Designing an antibody against 6-phosphogluconate phosphatase

A glutamate in a surface loop is the landmark of this site on 6-phosphogluconate phosphatase from Alphaproteobacteria. The starting antibody Fv surrounds it with light-chain residues, while the heavy chain rests on neighbouring helices. All structures and binding effects here are predictions from computer models, not measurements.

Target: MIFDCDGVLVDTEHVANQLLSRLVTEAGAPLSYEQCRKRFLGKSMKTVQAEVEELAGRSLPEDWHQMVRDESIKLFAAGIEAVPHVKGQIERLRDDGMPYCVASSGQMEKMHATLGSSGLLHLVEDVLFNADMVARGKPAPDLFLHAADEMGHAPETCVVIEDSRPGIEAGVAAGMQVLGYAGDPLTDAVALEAAGATVFEDMRQLPKILDL

Starting design: VH: EVQLQQSGPELVQPGASVKISCKTSGYNSLYYAIHWVKQSHGKSLEWIGGILPAYEIQSYKQSFKDKATLTVDKSSSTAYMELNSLTSEDSAVYYCATDVFEYWGQGTLVTVSA VL: DILLTQSPAILSVSPGERVSFSCRASQSIRESLHWFQQRINGSPRLLIEYASDLLSGIPSRFSGSGSGTDFTLTINSVESEDIADYYCQQSGYGGITFGSGTKLEIK

The predicted pose of the binder on its target:
């Protein structure tokens, strides 16, 4: 089992988009949580700043995007929720001796902080893989192939749990079975299925889906 | 086994400061948040703030931002909370807890005497 | 900021009765609601994570349900050791907040 981190293990998108909605609204571009999620998904904070400046009709401090990142880090100390029920699924895998790991496009420091703050790090701390370990990130298969190799398993025996189109495409390109998590109602389940995932909405469904 | 051991009760005068310790054992606290919670007599639990020891990053509830200071000594696995400018409203039991509140310290009673 | 409202403030029941505790969030928090028990002179004790996931070592007479804004903790058959205050809690939806608490009393 190869888990993505953000949106699959840790609920960073809810916290991050709540913060972003507040900060962009204070900057003069009033956007809701839902609007921020839809408009800014997958964009760098520099790109987000440029769009906010256009929407607000004003310039912001040149380093405003850095302030947004700094405020995001403080949210980790305020606590971050895990994705509902995923902790129980990982504990089941551990107790059954089933191989699992984490493969994320995120920085290792962020993975440690979010997994630690959500109570998951002790379950996964020895099996973290990130984009800095490979030449090409998602949607290239490099990260998932690297994770499978480090865990000692052939790609065709691996299952990827993802919530994003690039991640699903990476898993398919790696020759792996891909499950698309759509527990967040704003996730475009049709797009995940079109990218090649079997979609599910509740982590408690994993044993049945995998015939465990 | 995970344990959080807090320093003992404090009886202090108004306007003074107090520093409460929370020593963790059986838990790698470097990457895990430590939270502080206030409970006034007969009242609910109130989150004060948290600290990520590995990065020395603090977050505070706005109402405690000028009241509490969170620090950590990584070498001894000990977190600290300092409360300043004490008033009778600061009389409470103060807890430390792990990042998902699974493990709690025993509490430290702070009494601010008239 | 998420407000967690618990009702009633006090539950008074006989041993062996079924009791339910209510917690309402001011906006949807999906299933990210956790339940704590606090006995007199004790520290809070985590009972249930993510609305319904019972922690190891917690008696099976405890259960939880709900999602979105409305959550319920249930004790199927109350025992004398269950005399305590009960709190709901959430993290990450506008900070960390605890409910007002419900006191369980045994007649």
């Amino acid at each position: 089992m190869i888990f993505d981190c953000d949106g699959v293990l840790v609920d960073t998108e809810h916290v991050a988009n709540q913060l972003l909605s507040r900060l962009v609204t204070e900057a003069g571009a009033p956007l809701s949580y839902e609007q921020c999620r839809k408009r800014f998904l997958g964009k760098s904070m520099k790109t987000v700043q440029a769009e906010v400046e256009e929407l607000a009709g004003r310039s912001l401090p040149e380093d405003w995007h850095q302030m947004v990142r700094d405020e995001s880090i403080k949210l980790f100390a305020a606590g971050i929720e895990a994705v509902p029920h995923v902790k129980g699924q990982i504990e089941r895998l551990r107790d059954d001796g089933m191989p699992y790991c984490v493969a994320s496009s995120g920085q290792m420091e962020k993975m440690h902080a979010t997994l630690g703050s959500s109570g998951l790090l002790h379950l996964v701390e020895d099996v973290l893989f990130n984009a800095d370990m490979v030449a090409r990130g998602k949607p290239a298969p490099d990260l998932f192939l690297h994770a499978a190799d480090e865990m000692g398993h052939a790609p065709e025996t691996c299952v990827v749990i993802e919530d994003s189109r690039p991640g699903i495409e990476a898993g398919v390109a790696a020759g792996m079975q891909v499950l698309g998590y759509a527990g967040d109602p704003l996730t475009d389940a049709v797009a995940l299925e079109a990218a090649g995932a079997t979609v599910f909405e509740d982590m408690r469904q994993l044993p049945k889906i995998l015939d465990l | 086994e995970v344990q959080l051991q807090q320093s003992g009760p404090e009886l202090v005068q108004p306007g003074a400061s107090v520093k409460i310790s929370c020593k963790t054992s059986g838990y790698n606290s470097l990457y895990y948040a430590i939270h502080w919670v206030k409970q006034s007599h007969g009242k609910s639990l109130e989150w004060i703030g948290g600290i990520l020891p590995a990065y020395e990053i603090q977050s505070y509830k706005q109402s405690f931002k000028d009241k509490a200071t969170l620090t950590v000594d990584k070498s001894s696995s000990t977190a600290y909370m300092e409360l300043n400018s004490l008033t009778s409203e600061d009389s409470a039991v103060y807890y430390c807890a792990t990042d998902v509140f699974e493990y709690w310290g025993q509490g430290t009673l702070v009494t601010v005497s008239a | 900021d998420i407000l967690l409202t618990q009702s009633p403030a006090i539950l008074s029941v006989s041993p062996g009765e079924r009791v339910s505790f209510s917690c309402r969030a001011s906006q949807s928090i999906r299933e990210s609601l956790h339940w704590f028990q606090q006995r007199i002179n004790g520290s809070p004790r985590l009972l249930i994570e993510y609305a319904s996931d019972l922690l190891s070592g917690i008696p099976s007479r405890f259960s939880g349900s709900g999602s979105g804004t409305d959550f319920t903790l249930t004790i199927n058959s109350v025992e004398s050791e269950d005399i305590a205050d009960y709190y709901c809690q959430q993290s990450g939806y506008g900070g960390i907040t605890f409910g007002s608490g419900t006191k369980l009393e045994i007649k």

That glutamate is Glu81. Target residues have no prefix, while H: and L: mark the antibody's heavy and light chains, each numbered sequentially. Every trial alters the baseline, the best design so far.

1. H:Gly50, in CDR-H2, only grazes the target's Ala77. What happens with H:G50R? The design scores far below the baseline. The arginine lies against Ala77 and hydrogen-bonds to its backbone, but burying a large, charged side chain there probably costs more than the bond returns.

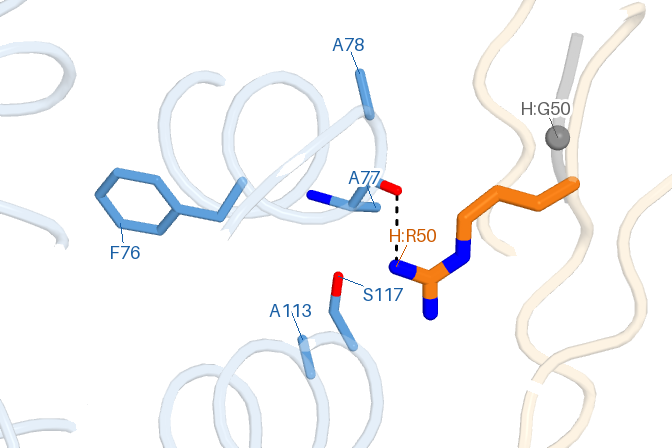
H:G50R near Ala77 and Ala78, with the old residue in gray, the new in orange and the target in blue. Dashes in these pictures mark polar contacts in a single prediction; the text goes by what most predictions agree on, which may be fewer bonds.

2. H:Asp99, in CDR-H3, rests against Ser117. Does H:D99E, one carbon longer, matter? It scores about level with the baseline. Glutamate also reaches Gly116 and Gly119, but neither offers its charge a partner, which may be why the extra reach earns nothing.

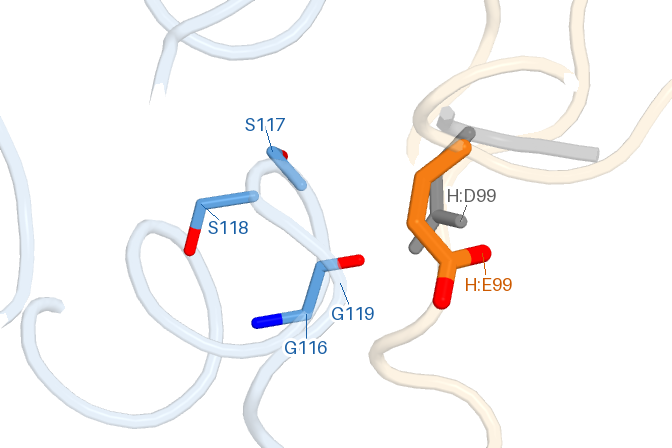
H:D99E beside Gly116, Ser117 and Gly119.

3. H:Leu52, in CDR-H2, leans on Ala77. How does H:L52R fare? It scores below the baseline. Arginine leaves Ala77 to touch Ala113 and hydrogen-bond to Ser117, and neighbouring contacts rearrange. The new polar bonds apparently cannot replace leucine's nonpolar fit.

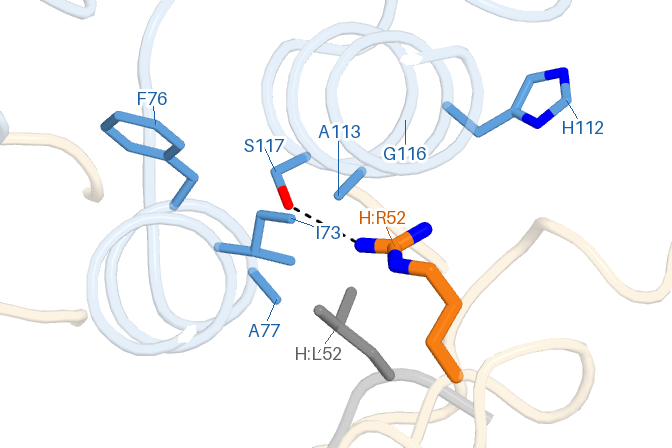
H:L52R among Ala77, Ala113 and Ser117.

4. H:Ala33, in CDR-H1, has no lasting contact with the target. What does H:A33P do? It scores above the baseline and is carried forward. Proline nestles against Ala77 and Ser117, while H:Tyr31 shifts from Leu121 toward Glu109 and Ala113. The ring likely fills a small gap between helices and may also stiffen the loop.

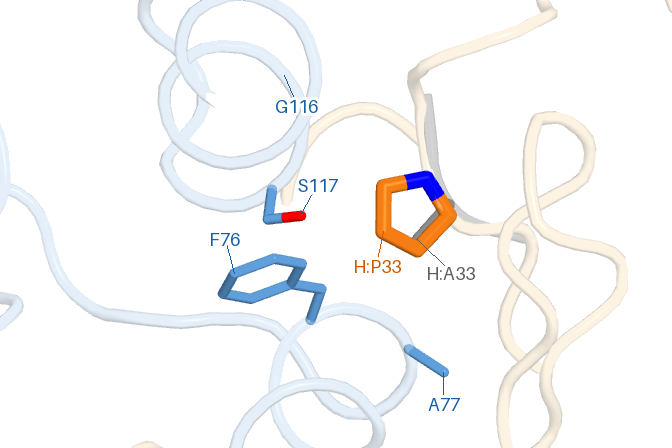
H:A33P next to Ala77 and Ser117.

5. H:Leu52 now touches both Phe76 and Ala77. How does the smaller, polar side chain of H:L52T compare? It scores below the baseline. Threonine hydrogen-bonds to the backbone of Ala77 but loses leucine's packing. Together with the arginine result, this suggests the spot prefers hydrophobic contact to a hydrogen bond.

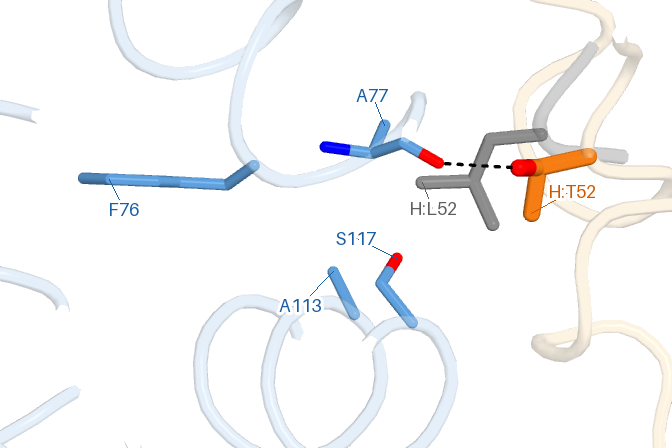
H:L52T near Phe76 and Ala77.

6. L:Gly94, in CDR-L3, just brushes Gln18. Will L:G94S make a difference? The result is essentially a tie. Serine finds no stable contact, so its hydroxyl seems to have nothing to work with.

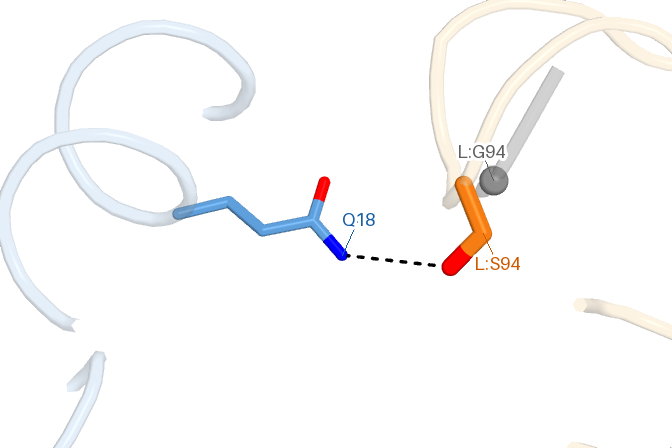
L:G94S near Gln18.

7. L:Arg30, in CDR-L1, forms a salt bridge with Asp11. What follows from L:R30K, which keeps the charge? It scores about the same as the baseline. Lysine hardly reaches Asp11, so the bridge probably contributes little, as is common where water competes for the charges.

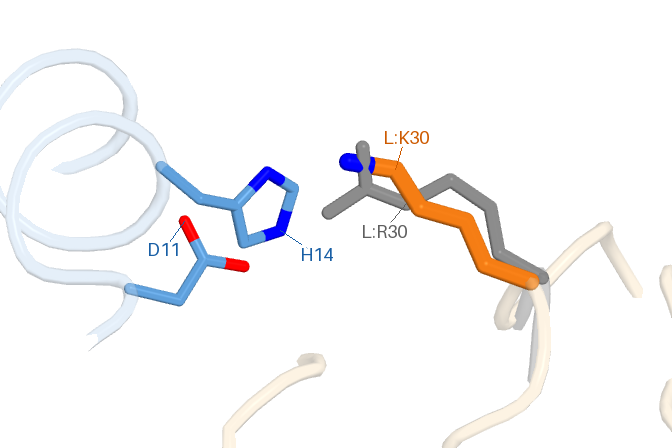
L:R30K near Asp11 and His14.

8. H:Ile51 skims Ala77, while L:Ser32 and L:Ser91 touch Glu81, the latter also through a backbone hydrogen bond. What comes of H:I51V, L:S32P and L:S91A together? The trio scores level with the baseline. All three positions keep their contacts, including the backbone bond, which needs no hydroxyl. The serine hydroxyls look dispensable, though opposing effects could cancel.

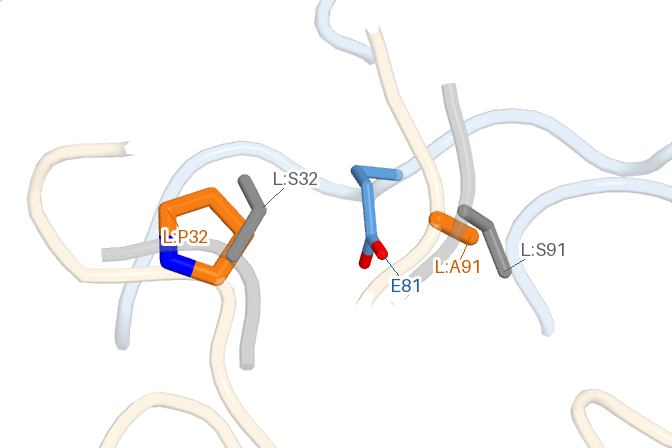
L:S91A and L:S32P around Glu81.

9. H:Tyr55, in CDR-H2, lies across Ile73 and Ala113. How does H:Y55V, which removes the ring, turn out? There is no clear change. Valine makes only glancing contact with Ile73 and Glu109, and H:Leu52 loses Phe76. The tyrosine seems to matter less than its contacts suggest.

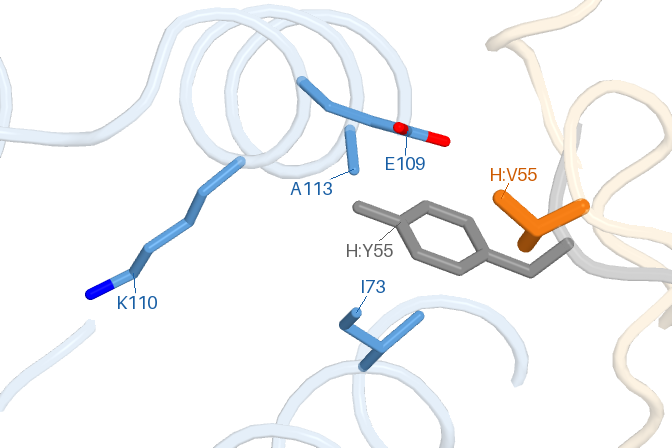
H:Y55V near Ile73, Glu109 and Ala113.

10. H:Tyr31, in CDR-H1, covers Glu109, His112 and Ala113. What does a second proline in this loop, H:Y31P, bring? It scores below the baseline. Proline touches only Leu121. The likely cost is the lost aromatic surface against the helix, although proline may also strain the backbone here.

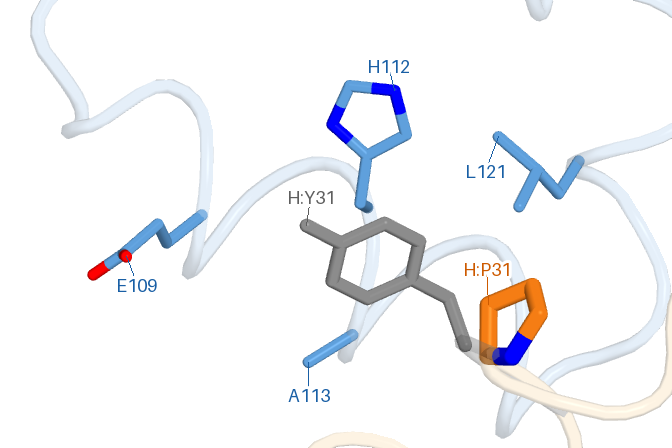
H:Y31P with Glu109, His112, Ala113 and Leu121.

11. H:Ser59, in CDR-H2, sits against Ala77 and Ala78. How is H:S59R received? It roughly matches the baseline. Arginine keeps only Ala78, and H:Tyr31 slides from Glu109 and Ala113 to Leu121. This position perhaps lets a long side chain point its charge toward water.

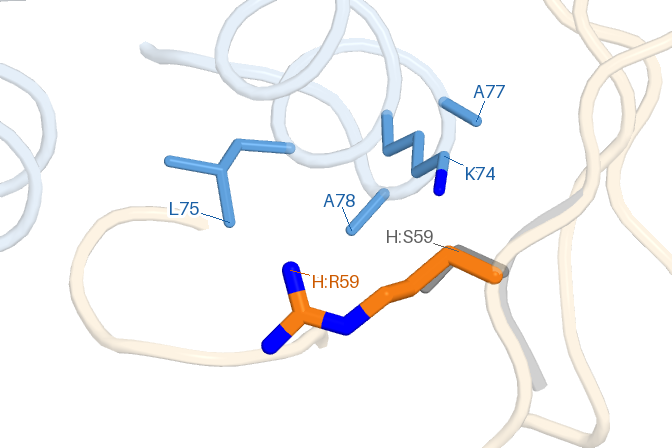
H:S59R beside Ala77 and Ala78.

12. L:Tyr93, in CDR-L3, rests on His14 and Gln18. Does L:Y93H shift the balance? It scores on a par with the baseline. Histidine stays against His14 and hydrogen-bonds to it but lets go of Gln18, plausibly an even trade.

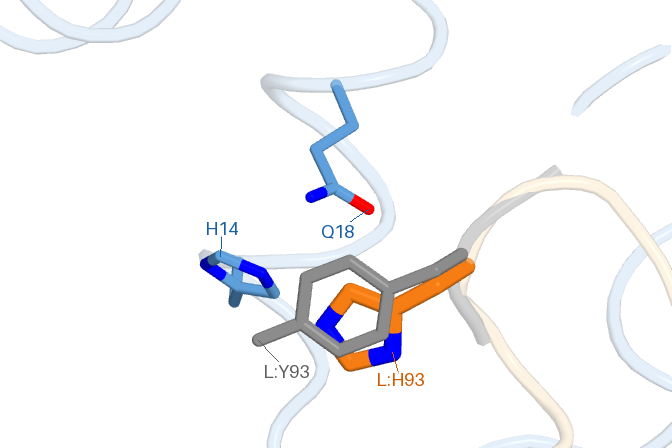
L:Y93H near His14 and Gln18.

13. L:Ser32, in CDR-L1, touches Glu81. What is the effect of L:S32A alone? Next to none. Alanine holds the same contact, as proline did, suggesting that a compact residue suffices, with or without a hydroxyl.

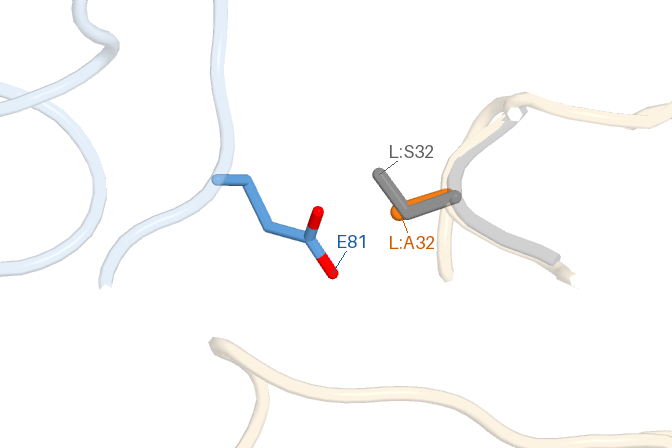
L:S32A beside Glu81.

14. H:Asp99 now only skirts Gly119 and His122, L:Gly92 grazes His14 and Glu81, and L:Tyr93 rests on His14 and Gln18. Where do H:D99N, L:G92W and L:Y93S lead? Together they score above the baseline, and all three are carried forward. Tryptophan lies against His14 and bonds to it through its own backbone, serine hydrogen-bonds to Gln18, and asparagine remains marginal. L:His34 and L:Ser91 lose their hydrogen bonds to Glu81. A better fit to the His14 helix may explain the gain, but no swap is tested alone.

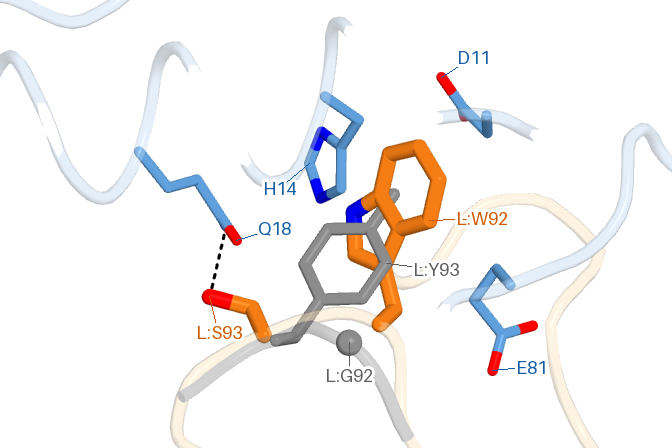
L:G92W and L:Y93S with His14, Gln18 and Glu81.

15. H:Ile51 skims Ala77, the framework residue L:Glu49 forms a salt bridge with Lys87, and L:Asp53, in CDR-L2, hydrogen-bonds to His85. What about combining H:I51R, L:E49L and L:D53W? The design scores far below the baseline, and no reliable bound arrangement emerges, so there are no new contacts to read. Removing two acids from a basic patch could be responsible, as could arginine disturbing the heavy domain.

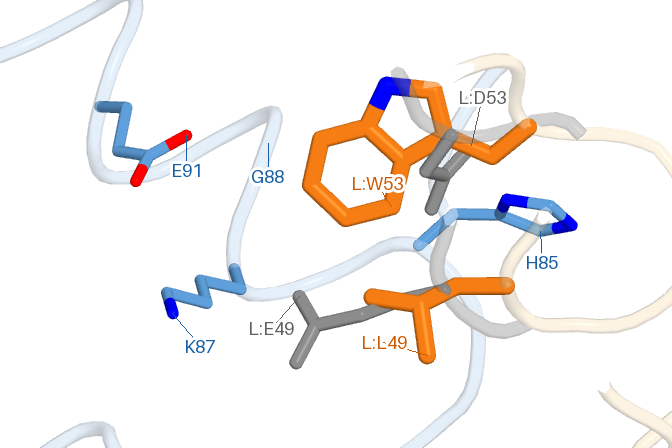
L:D53W and L:E49L near His85 and Lys87.

16. L:Ser91, in CDR-L3, now makes only faint contact with Glu81. What does L:S91T change? It scores about even with the baseline and is not kept. Threonine hydrogen-bonds to Glu81 while L:Tyr50 loses its own bond there, so one donor seems simply to replace another.

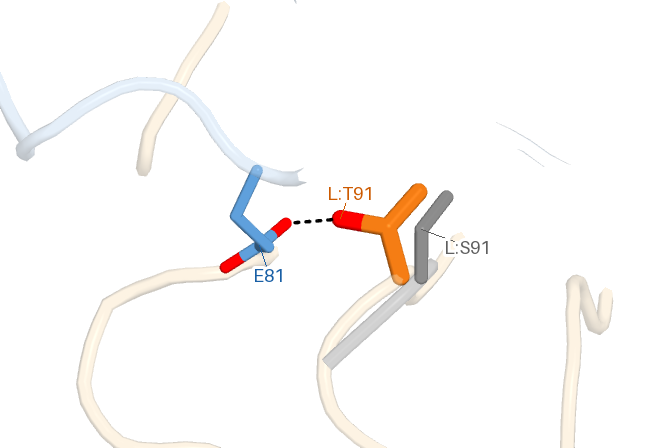
L:S91T beside Glu81.

The best design overall comes from trial 14. It carries H:A33P, H:D99N, L:G92W and L:Y93S, and scores above the starting design with a confidently predicted interface.

Final design: VH: EVQLQQSGPELVQPGASVKISCKTSGYNSLYYPIHWVKQSHGKSLEWIGGILPAYEIQSYKQSFKDKATLTVDKSSSTAYMELNSLTSEDSAVYYCATNVFEYWGQGTLVTVSA VL: DILLTQSPAILSVSPGERVSFSCRASQSIRESLHWFQQRINGSPRLLIEYASDLLSGIPSRFSGSGSGTDFTLTINSVESEDIADYYCQQSWSGGITFGSGTKLEIK

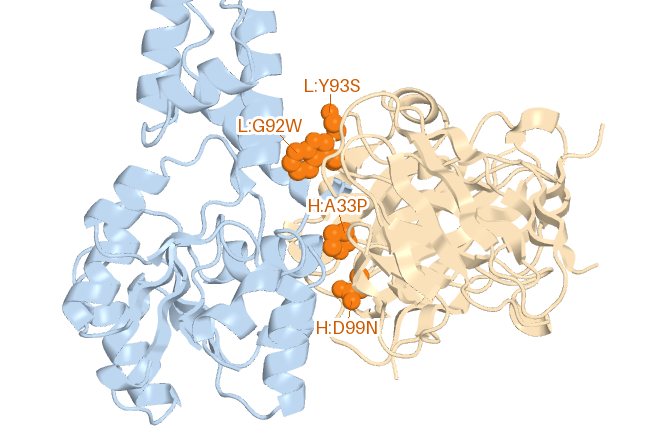
The final complex, with the target in pale blue, the antibody in pale orange and the side chains that differ from the start as orange spheres.

On the heavy-chain side, the predictions favor close nonpolar packing around Phe76, Ala77 and Ser117: proline at H:33, leucine at H:52, and glycine rather than arginine at H:50. Tyrosine at H:31 is preferred to proline against the His112 helix.

On the light-chain side, they favor L:Trp92 and L:Ser93 against His14 and Gln18, though only as a package with H:Asn99. L:Tyr50 holds the Glu81 loop, with compact residues accepted at L:32 and L:91. The acids L:Glu31, L:Glu49 and L:Asp53 meet His85, Lys87 and Arg204 and are prudent to keep, although none is tested alone.

Positions H:55, H:59, L:30 and L:94 tolerate the swaps tried. The predictions argue against polar replacements for H:Leu52, against arginine at H:50, and against combining arginine at H:51 with hydrophobic replacements for L:Glu49 and L:Asp53. An added hydrogen bond is not by itself enough to improve predicted binding here.